Client: My target is a DUF2185 domain-containing protein from Pseudomonadota: MFDDLRLGVYCCGHVFRRERAVLLVVRDGTDWQFLCGGVDHSDPDEPYHVCIAGLLDEDGTLAEVSDLAPDAEAERQRPGADWLRTLGCH

My starting binder is a nanobody: QLQLVESGGGLVQAGGSMRLSCAASGSFITFLSGWHRQAPGKQRELVAAINSRGTAYDDSVKGRFTISRDNTKNTVYLQMNSLKVEDTAVYYCARWKYLSPGDPYWGQGTQVTVSS

Structure prediction before any mutation:
Amino acid sequence: MFDDLRLGVYCCGHVFRRERAVLLVVRDGTDWQFLCGGVDHSDPDEPYHVCIAGLLDEDGTLAEVSDLAPDAEAERQRPGADWLRTLGCH
Amino acid sequence: QLQLVESGGGLVQAGGSMRLSCAASGSFITFLSGWHRQAPGKQRELVAAINSRGTAYDDSVKGRFTISRDNTKNTVYLQMNSLKVEDTAVYYCARWKYLSPGDPYWGQGTQVTVSS
């Protein structure tokens, strides 16, 4: 579980605008990125910085990756599916 | 240290095929992977990108080029089919961060020359 619901995290424009679900979660160091999983991020206002509470209100299953280690990532095929976790190179 | 080594370039006739490889020391999982190219007198441009969820291509190469990866070998490939003279360029393997792609990690580049 996320201990501080005011935790600032990053997201792509597709997630920010509720156009796509979060399918990829990446930790770049200690930072959190909640991503649609696409490679088509061309929004010049990215990254969007939001409170984790706002993302959890839309999709409570995101709490399932609250234990993701720094420099790791988790992906899933669709909302509600199991997360596949992978270690980063750092 | 993340290090990128391209291979597979060379000379090919128009209409031919070529496969580029980019081996990396270290994991690719926290970075976007891709290929850029730079023709003489032109700016370096994105050709293809890949992550764990999907791929994207420049419009000029869609249907002809395919990017793929093999995580067990830390290697990214670019399969180039139906090559045209205008595909002639130095091809660079690249890795960059997801949301803030600032300064990419670049390979040394491999020359691809397509003759008519």
């Amino acid at each position: 579980m996320f201990d501080d619901l005011r935790l600032g995290v990053y997201c792509c424009g597709h997630v920010f605008r509720r156009e796509r679900a979060v399918l990829l979660v990446v930790r770049d160091g200690t930072d959190w990125q909640f991503l649609c999983g696409g490679v088509d991020h061309s929004d010049p206002d990215e990254p969007y910085h939001v409170c984790i509470a706002g993302l959890l209100d839309e999709d409570g299953t995101l709490a399932e990756v609250s234990d993701l280690a720094p420099d790791a990532e988790a992906e899933r095929q669709r909302p509600g599916a199991d997360w596949l976790r992978t270690l980063g190179c750092h | 240290q993340l290090q990128l080594v391209e291979s597979g370039g060379g000379l090919v006739q128009a209409g031919g095929s070529m496969r580029l490889s980019c081996a990396a020391s270290g994991s690719f999982i926290t970075f976007l992977s891709g290929w850029h190219r730079q023709a003489p007198g032109k700016q370096r441009e994105l050709v293809a990108a890949i992550n764990s969820r999907g791929t994207a291509y420049d419009d000029s190469v869609k249907g002809r080029f395919t990017i793929s990866r093999d995580n067990t070998k830390n290697t990214v490939y670019l399969q180039m089919n139906s090559l045209k003279v205008e595909d002639t360029a130095v091809y660079y393997c690249a890795r960059w961060k997801y949301l803030s792609p600032g300064d990419p990690y670049w390979g040394q580049g491999t020359q691809v020359t397509v003759s008519s």

What is the site like?

Consultant: The target's strands offer hydrophobic side chains, including Y10, L23, L24 and L35, along with acidic D28, E73 and E75. Its loops add G37, V39, D43, E46 and P47. Numbering is sequential along each chain, not an antibody scheme. All structures and binding effects here are computed rather than measured.

Client: Should I expect the binder changes R53L, S100N and P101F together to boost binding?

Consultant: Yes, a large boost is predicted, making this the best design so far. In CDR2, L53 keeps arginine's contacts with target L23 and G37 and adds E75. In CDR3, two idle positions engage: N100 hydrogen-bonds to the target backbone at D43 and E46, and F101 rests against target Y10, Q33 and P47. All three changes carry forward, though this design cannot divide the credit.

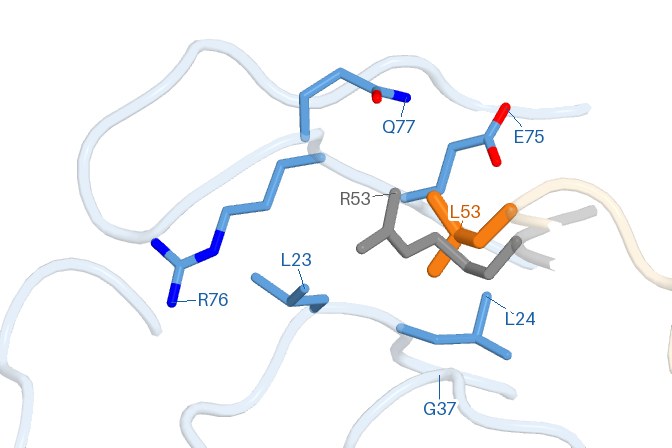
R53L with target L23, G37 and E75, showing the old side chain in gray, the new in orange and target residues in blue. These views use one predicted model apiece and draw its polar contacts as dashes; the text goes by what most predictions agree on, which may be fewer bonds.

Client: In the model, does N100V tighten or loosen the complex?

Consultant: It loosens the modelled complex greatly, and no reliable pose emerges. Valine lacks the amide that suits asparagine to bonding with the target backbone at D43 and E46, which may be why.

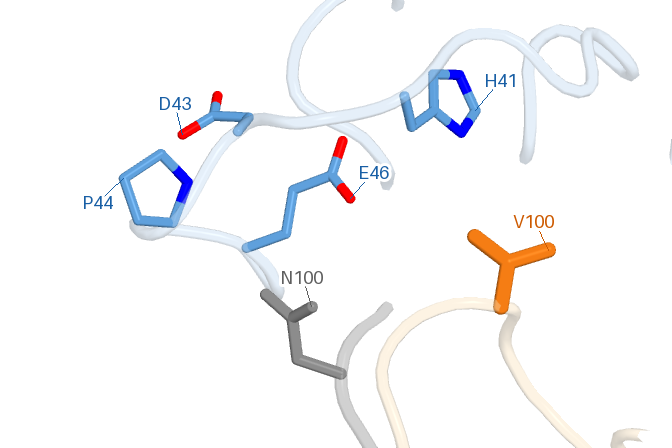
N100V laid onto the earlier pose, near target D43 and E46.

Client: Does the F101W variant bind more tightly or more loosely than the best design so far?

Consultant: Far more loosely, by prediction. Tryptophan leaves target Y10, Q33 and P47 for contact with H41 and a hydrogen bond to E46. The binder shifts, and its I29 loses target E73 and T86. The larger ring probably does not fit where phenylalanine sits.

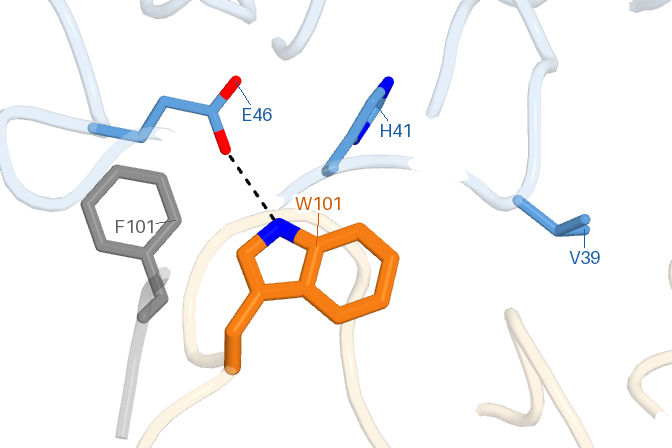
F101W near target V39, H41 and E46, with the old binder laid onto the new pose.

Client: Should I expect a boost from T30L, A56E and K97Y?

Consultant: No, expect a decline. In CDR1, L30 keeps target V26 and D71 and trades A72 for D28. In CDR2, E56 touches target V39 as alanine does. In CDR3, Y97 gives up lysine's salt bridge to target D28 and finds no lasting partner. That loss is a plausible cause, but no change is isolated.

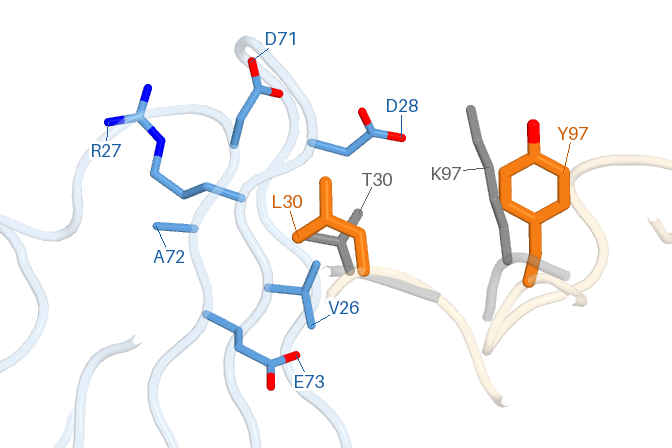
T30L and K97Y with target V26, D28, D71 and A72.

Client: Do L53R, A56S and F101P tighten or loosen the complex?

Consultant: They loosen it sharply in the model. R53 gains a salt bridge to target E75 and a hydrogen bond to the target R76 backbone, and S56 still touches target V39. But P101 loses the aromatic ring's contacts, and binder N100 loses its bond to target E46. The CDR3 losses may outweigh the new polar contacts.

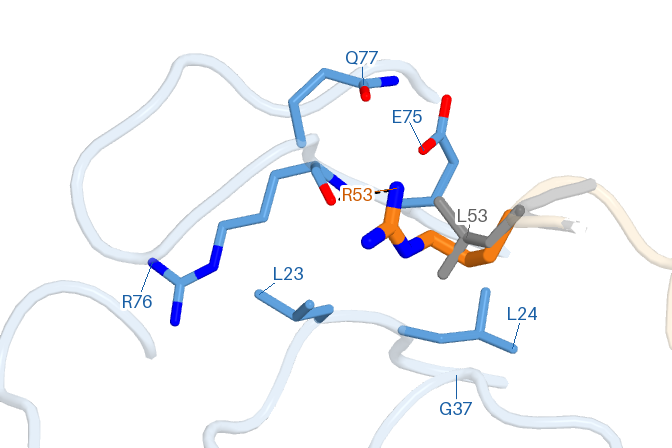
L53R with target L23, G37, E75 and R76.

Client: Does L99W bind more tightly or more loosely than the best design so far?

Consultant: Much more loosely, the prediction says. In CDR3, L99 nestles among target C11, C12, Q33, L35, E46 and P47. Tryptophan may be too bulky there, though its placement is too uncertain to tell.

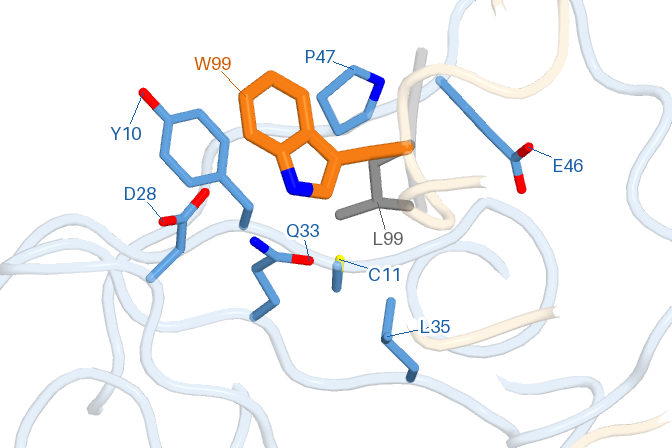
L99W with target C11, Q33, L35 and P47.

Client: Is L53N likely to boost binding?

Consultant: No, expect a steep decline. The model cannot place this variant with confidence. A polar side chain presumably replaces leucine poorly against target L23.

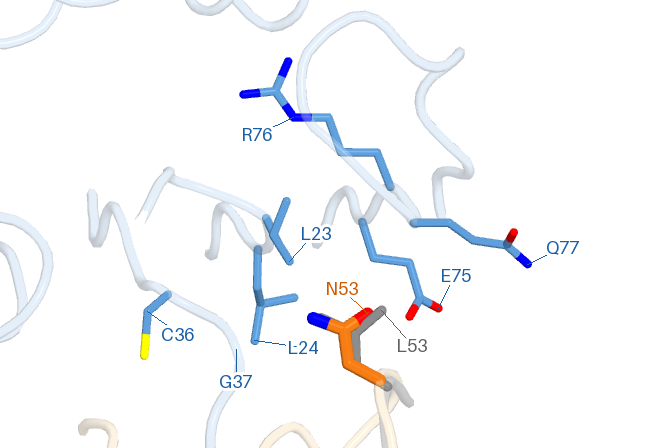
L53N with target L23, G37 and E75.

Client: What about L53R, N100G and F101P: a tighter or looser complex?

Consultant: A far looser one is predicted. R53 again bonds with target E75 and the R76 backbone. However, G100 only grazes target P47, without asparagine's hydrogen bonds, and P101 has no stable contact. The salt bridge apparently cannot make up for a stripped CDR3, although arginine's own effect remains unclear.

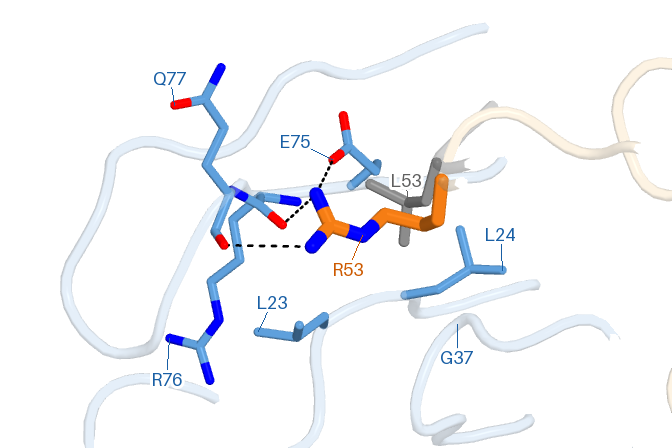
L53R beside target L23, E75 and R76.

Client: Does T30G bind more tightly or more loosely than the best design so far?

Consultant: More tightly in the model, so T30G carries forward. Threonine's contacts with target V26, D71 and A72 give way to a hydrogen bond from the glycine backbone to target E73. Binder I29 gains target A72 and binder A49 gains target V39, while binder K97 loses some packing against target D28. Glycine's small size and flexibility may let CDR1 settle more favorably.

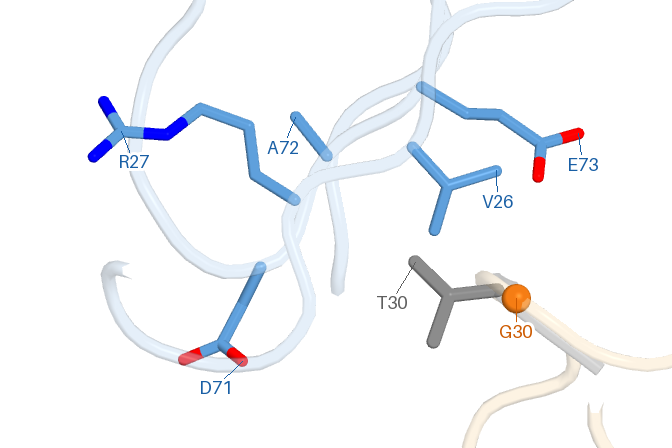
T30G with target V26, D71, A72 and E73.

Client: Should I expect Y98W to boost binding?

Consultant: No, expect a large decline. In CDR3, Y98 lies against target L24 and L35. Tryptophan leaves L24 and spreads across the target patch that binder L99 occupies, also hydrogen-bonding to target E46. L99 loses target C11, C12 and L35, so the new contacts seem to come at a neighbor's expense.

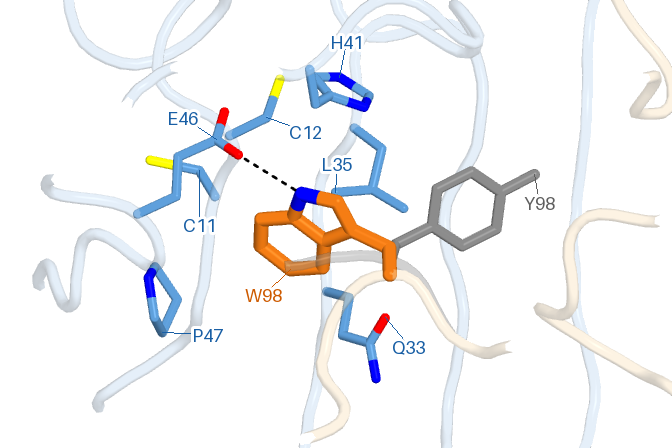
Y98W with target C11, C12, L35 and E46.

Client: With G30 now in the binder, does L99W tighten or loosen the complex?

Consultant: It again loosens the modelled complex greatly. Tryptophan covers much the same patch, trading target C12 for Y10. But binder F101 loses target Y10, and binder N100 loses its bond to target D43, suggesting that the extra bulk disturbs the loop.

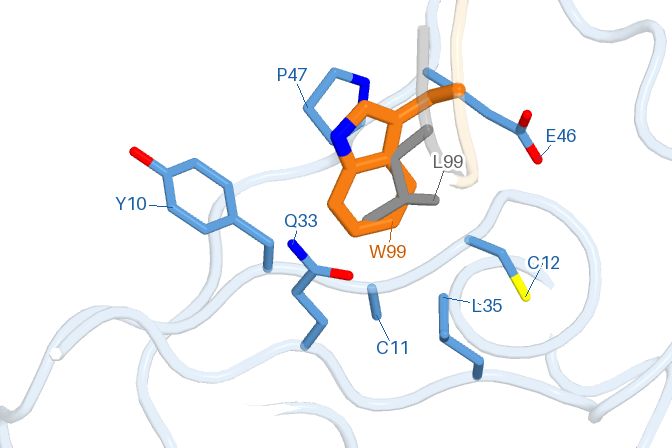
L99W with target Y10, C12, Q33 and L35.

Client: Does the N51F variant bind more tightly or more loosely than the best design so far?

Consultant: Much more loosely in the model, unfortunately. In CDR2, N51 hydrogen-bonds to the backbone of target G37 and touches target V39. Phenylalanine keeps the V39 contact, but its ring cannot make that bond. Two more hydrogen bonds disappear, from binder G30 to target E73 and from binder S52 to target E75. The small amide probably helps seat both loops.

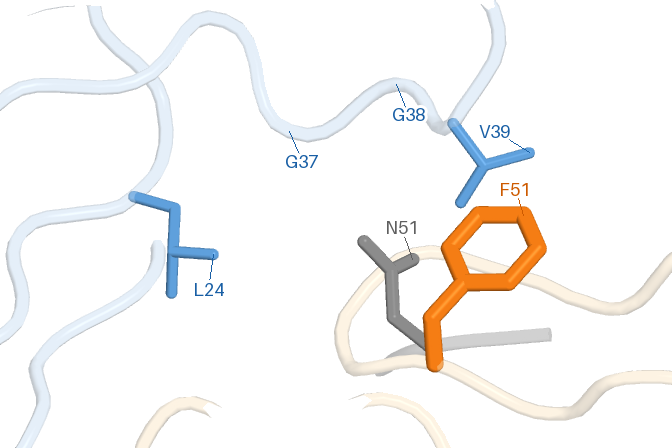
N51F with target L24, G37 and V39.

Client: Should I expect L53N to boost binding now that G30 is in place?

Consultant: No, a steep decline is predicted again. Asparagine retains target G37 but loses L23 and E75, while binder I29 loses target A72 and L87. The two side chains are close in size, so leucine's nonpolar surface appears to be what matters.

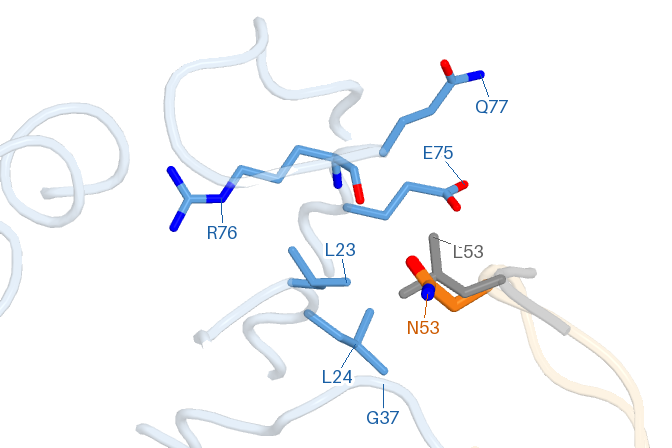
L53N beside target L23, G37 and E75.

Client: Does L99I tighten or loosen the complex?

Consultant: It loosens the computed complex greatly. Isoleucine keeps most of leucine's contacts but loses target C11, and binder N100 loses its bonds to the target backbone at both D43 and E46. Isoleucine has the same size but branches closer to the backbone, which may pull the neighboring asparagine out of position.

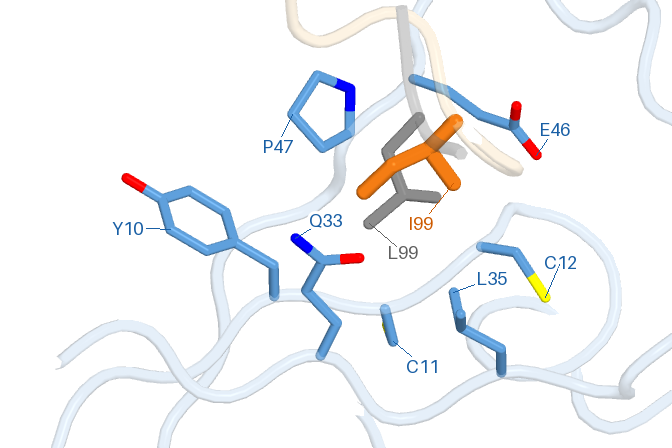
L99I with target C11, C12, L35 and E46.

Client: With S27N, Y98I and L99M, is binding tighter or looser than in the best design so far?

Consultant: Far looser, by prediction. In CDR1, S27 only brushes target G88, whereas binder Y98 and L99 cover the patch around target L35. The variant has no dependable pose, so its contacts cannot explain the result. The two CDR3 changes are the likelier cause, but none of the three is isolated.

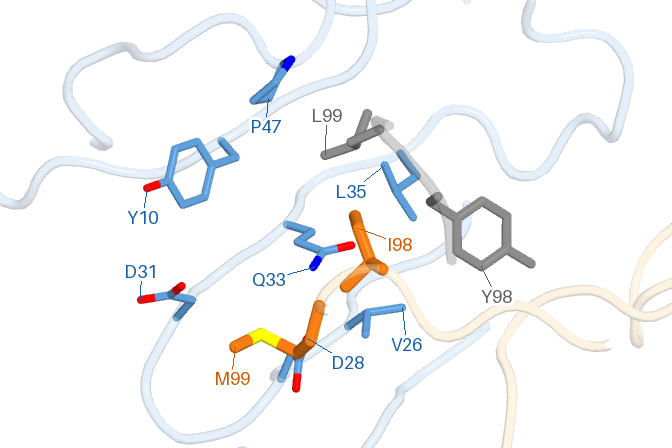
L99M and Y98I laid onto the earlier pose, near target Y10, V26, Q33 and L35.

Client: Should I expect S52K to boost binding?

Consultant: Yes, a boost is predicted, and S52K carries forward. In CDR2, serine hydrogen-bonds to target E75. Lysine instead lies along E75, forms a salt bridge with target E73 and hydrogen-bonds to target T86, although binder A49 loses target V39. Its reach and positive charge probably suit this acidic stretch of strand.

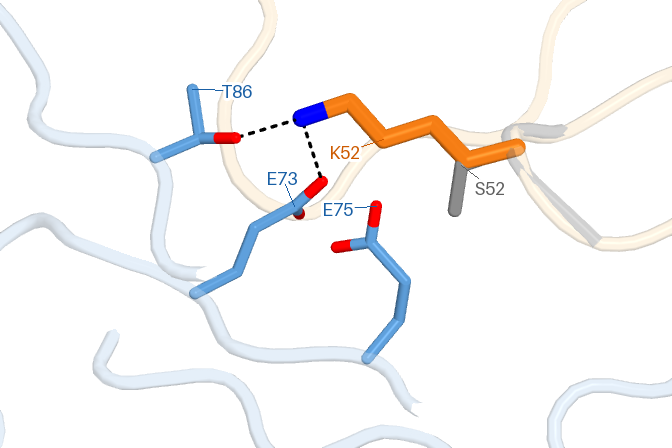
S52K with target E73, E75 and T86.

Client: Which design is best overall?

Consultant: The one carrying T30G, S52K, R53L, S100N and P101F. It is predicted to bind far better than the starting nanobody, and its interface is modelled with confidence.

Its sequence is: QLQLVESGGGLVQAGGSMRLSCAASGSFIGFLSGWHRQAPGKQRELVAAINKLGTAYDDSVKGRFTISRDNTKNTVYLQMNSLKVEDTAVYYCARWKYLNFGDPYWGQGTQVTVSS

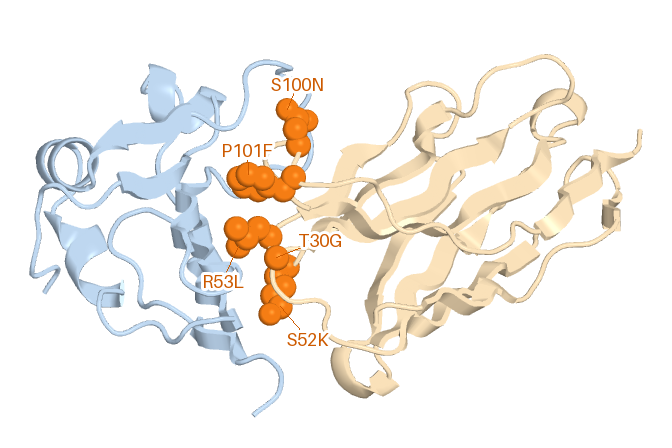
The whole final complex, with the target in pale blue, the binder in pale orange and the side chains that differ from the start as orange spheres.

Client: So what does this target want from a binder?

Consultant: The predictions favor a closely fitted CDR3. That means tyrosine at 98 against target L24 and L35, leucine at 99 among target C11, C12 and L35, and phenylalanine at 101 against target Y10, Q33 and P47. Asparagine at 100 supplies hydrogen bonds to the target backbone at D43 and E46. Lysine at 97 pairs with target D28 and seems worth keeping, though it is never changed alone.

In CDR2, they favor asparagine at 51 for the target G37 backbone, a long, positive lysine at 52 for target E73, and a nonpolar leucine at 53 against target L23. In CDR1, they favor glycine at 30, whose backbone bonds to target E73, next to an isoleucine at 29 that lies across target A72, E73 and T86 to G88.

They argue against tryptophan at 98, 99 or 101, isoleucine at 99, asparagine at 53, and nonpolar replacements for the asparagines at 51 and 100. In these models, a change that costs neighboring residues their hydrogen bonds tends to fare poorly, even when it makes new contacts of its own.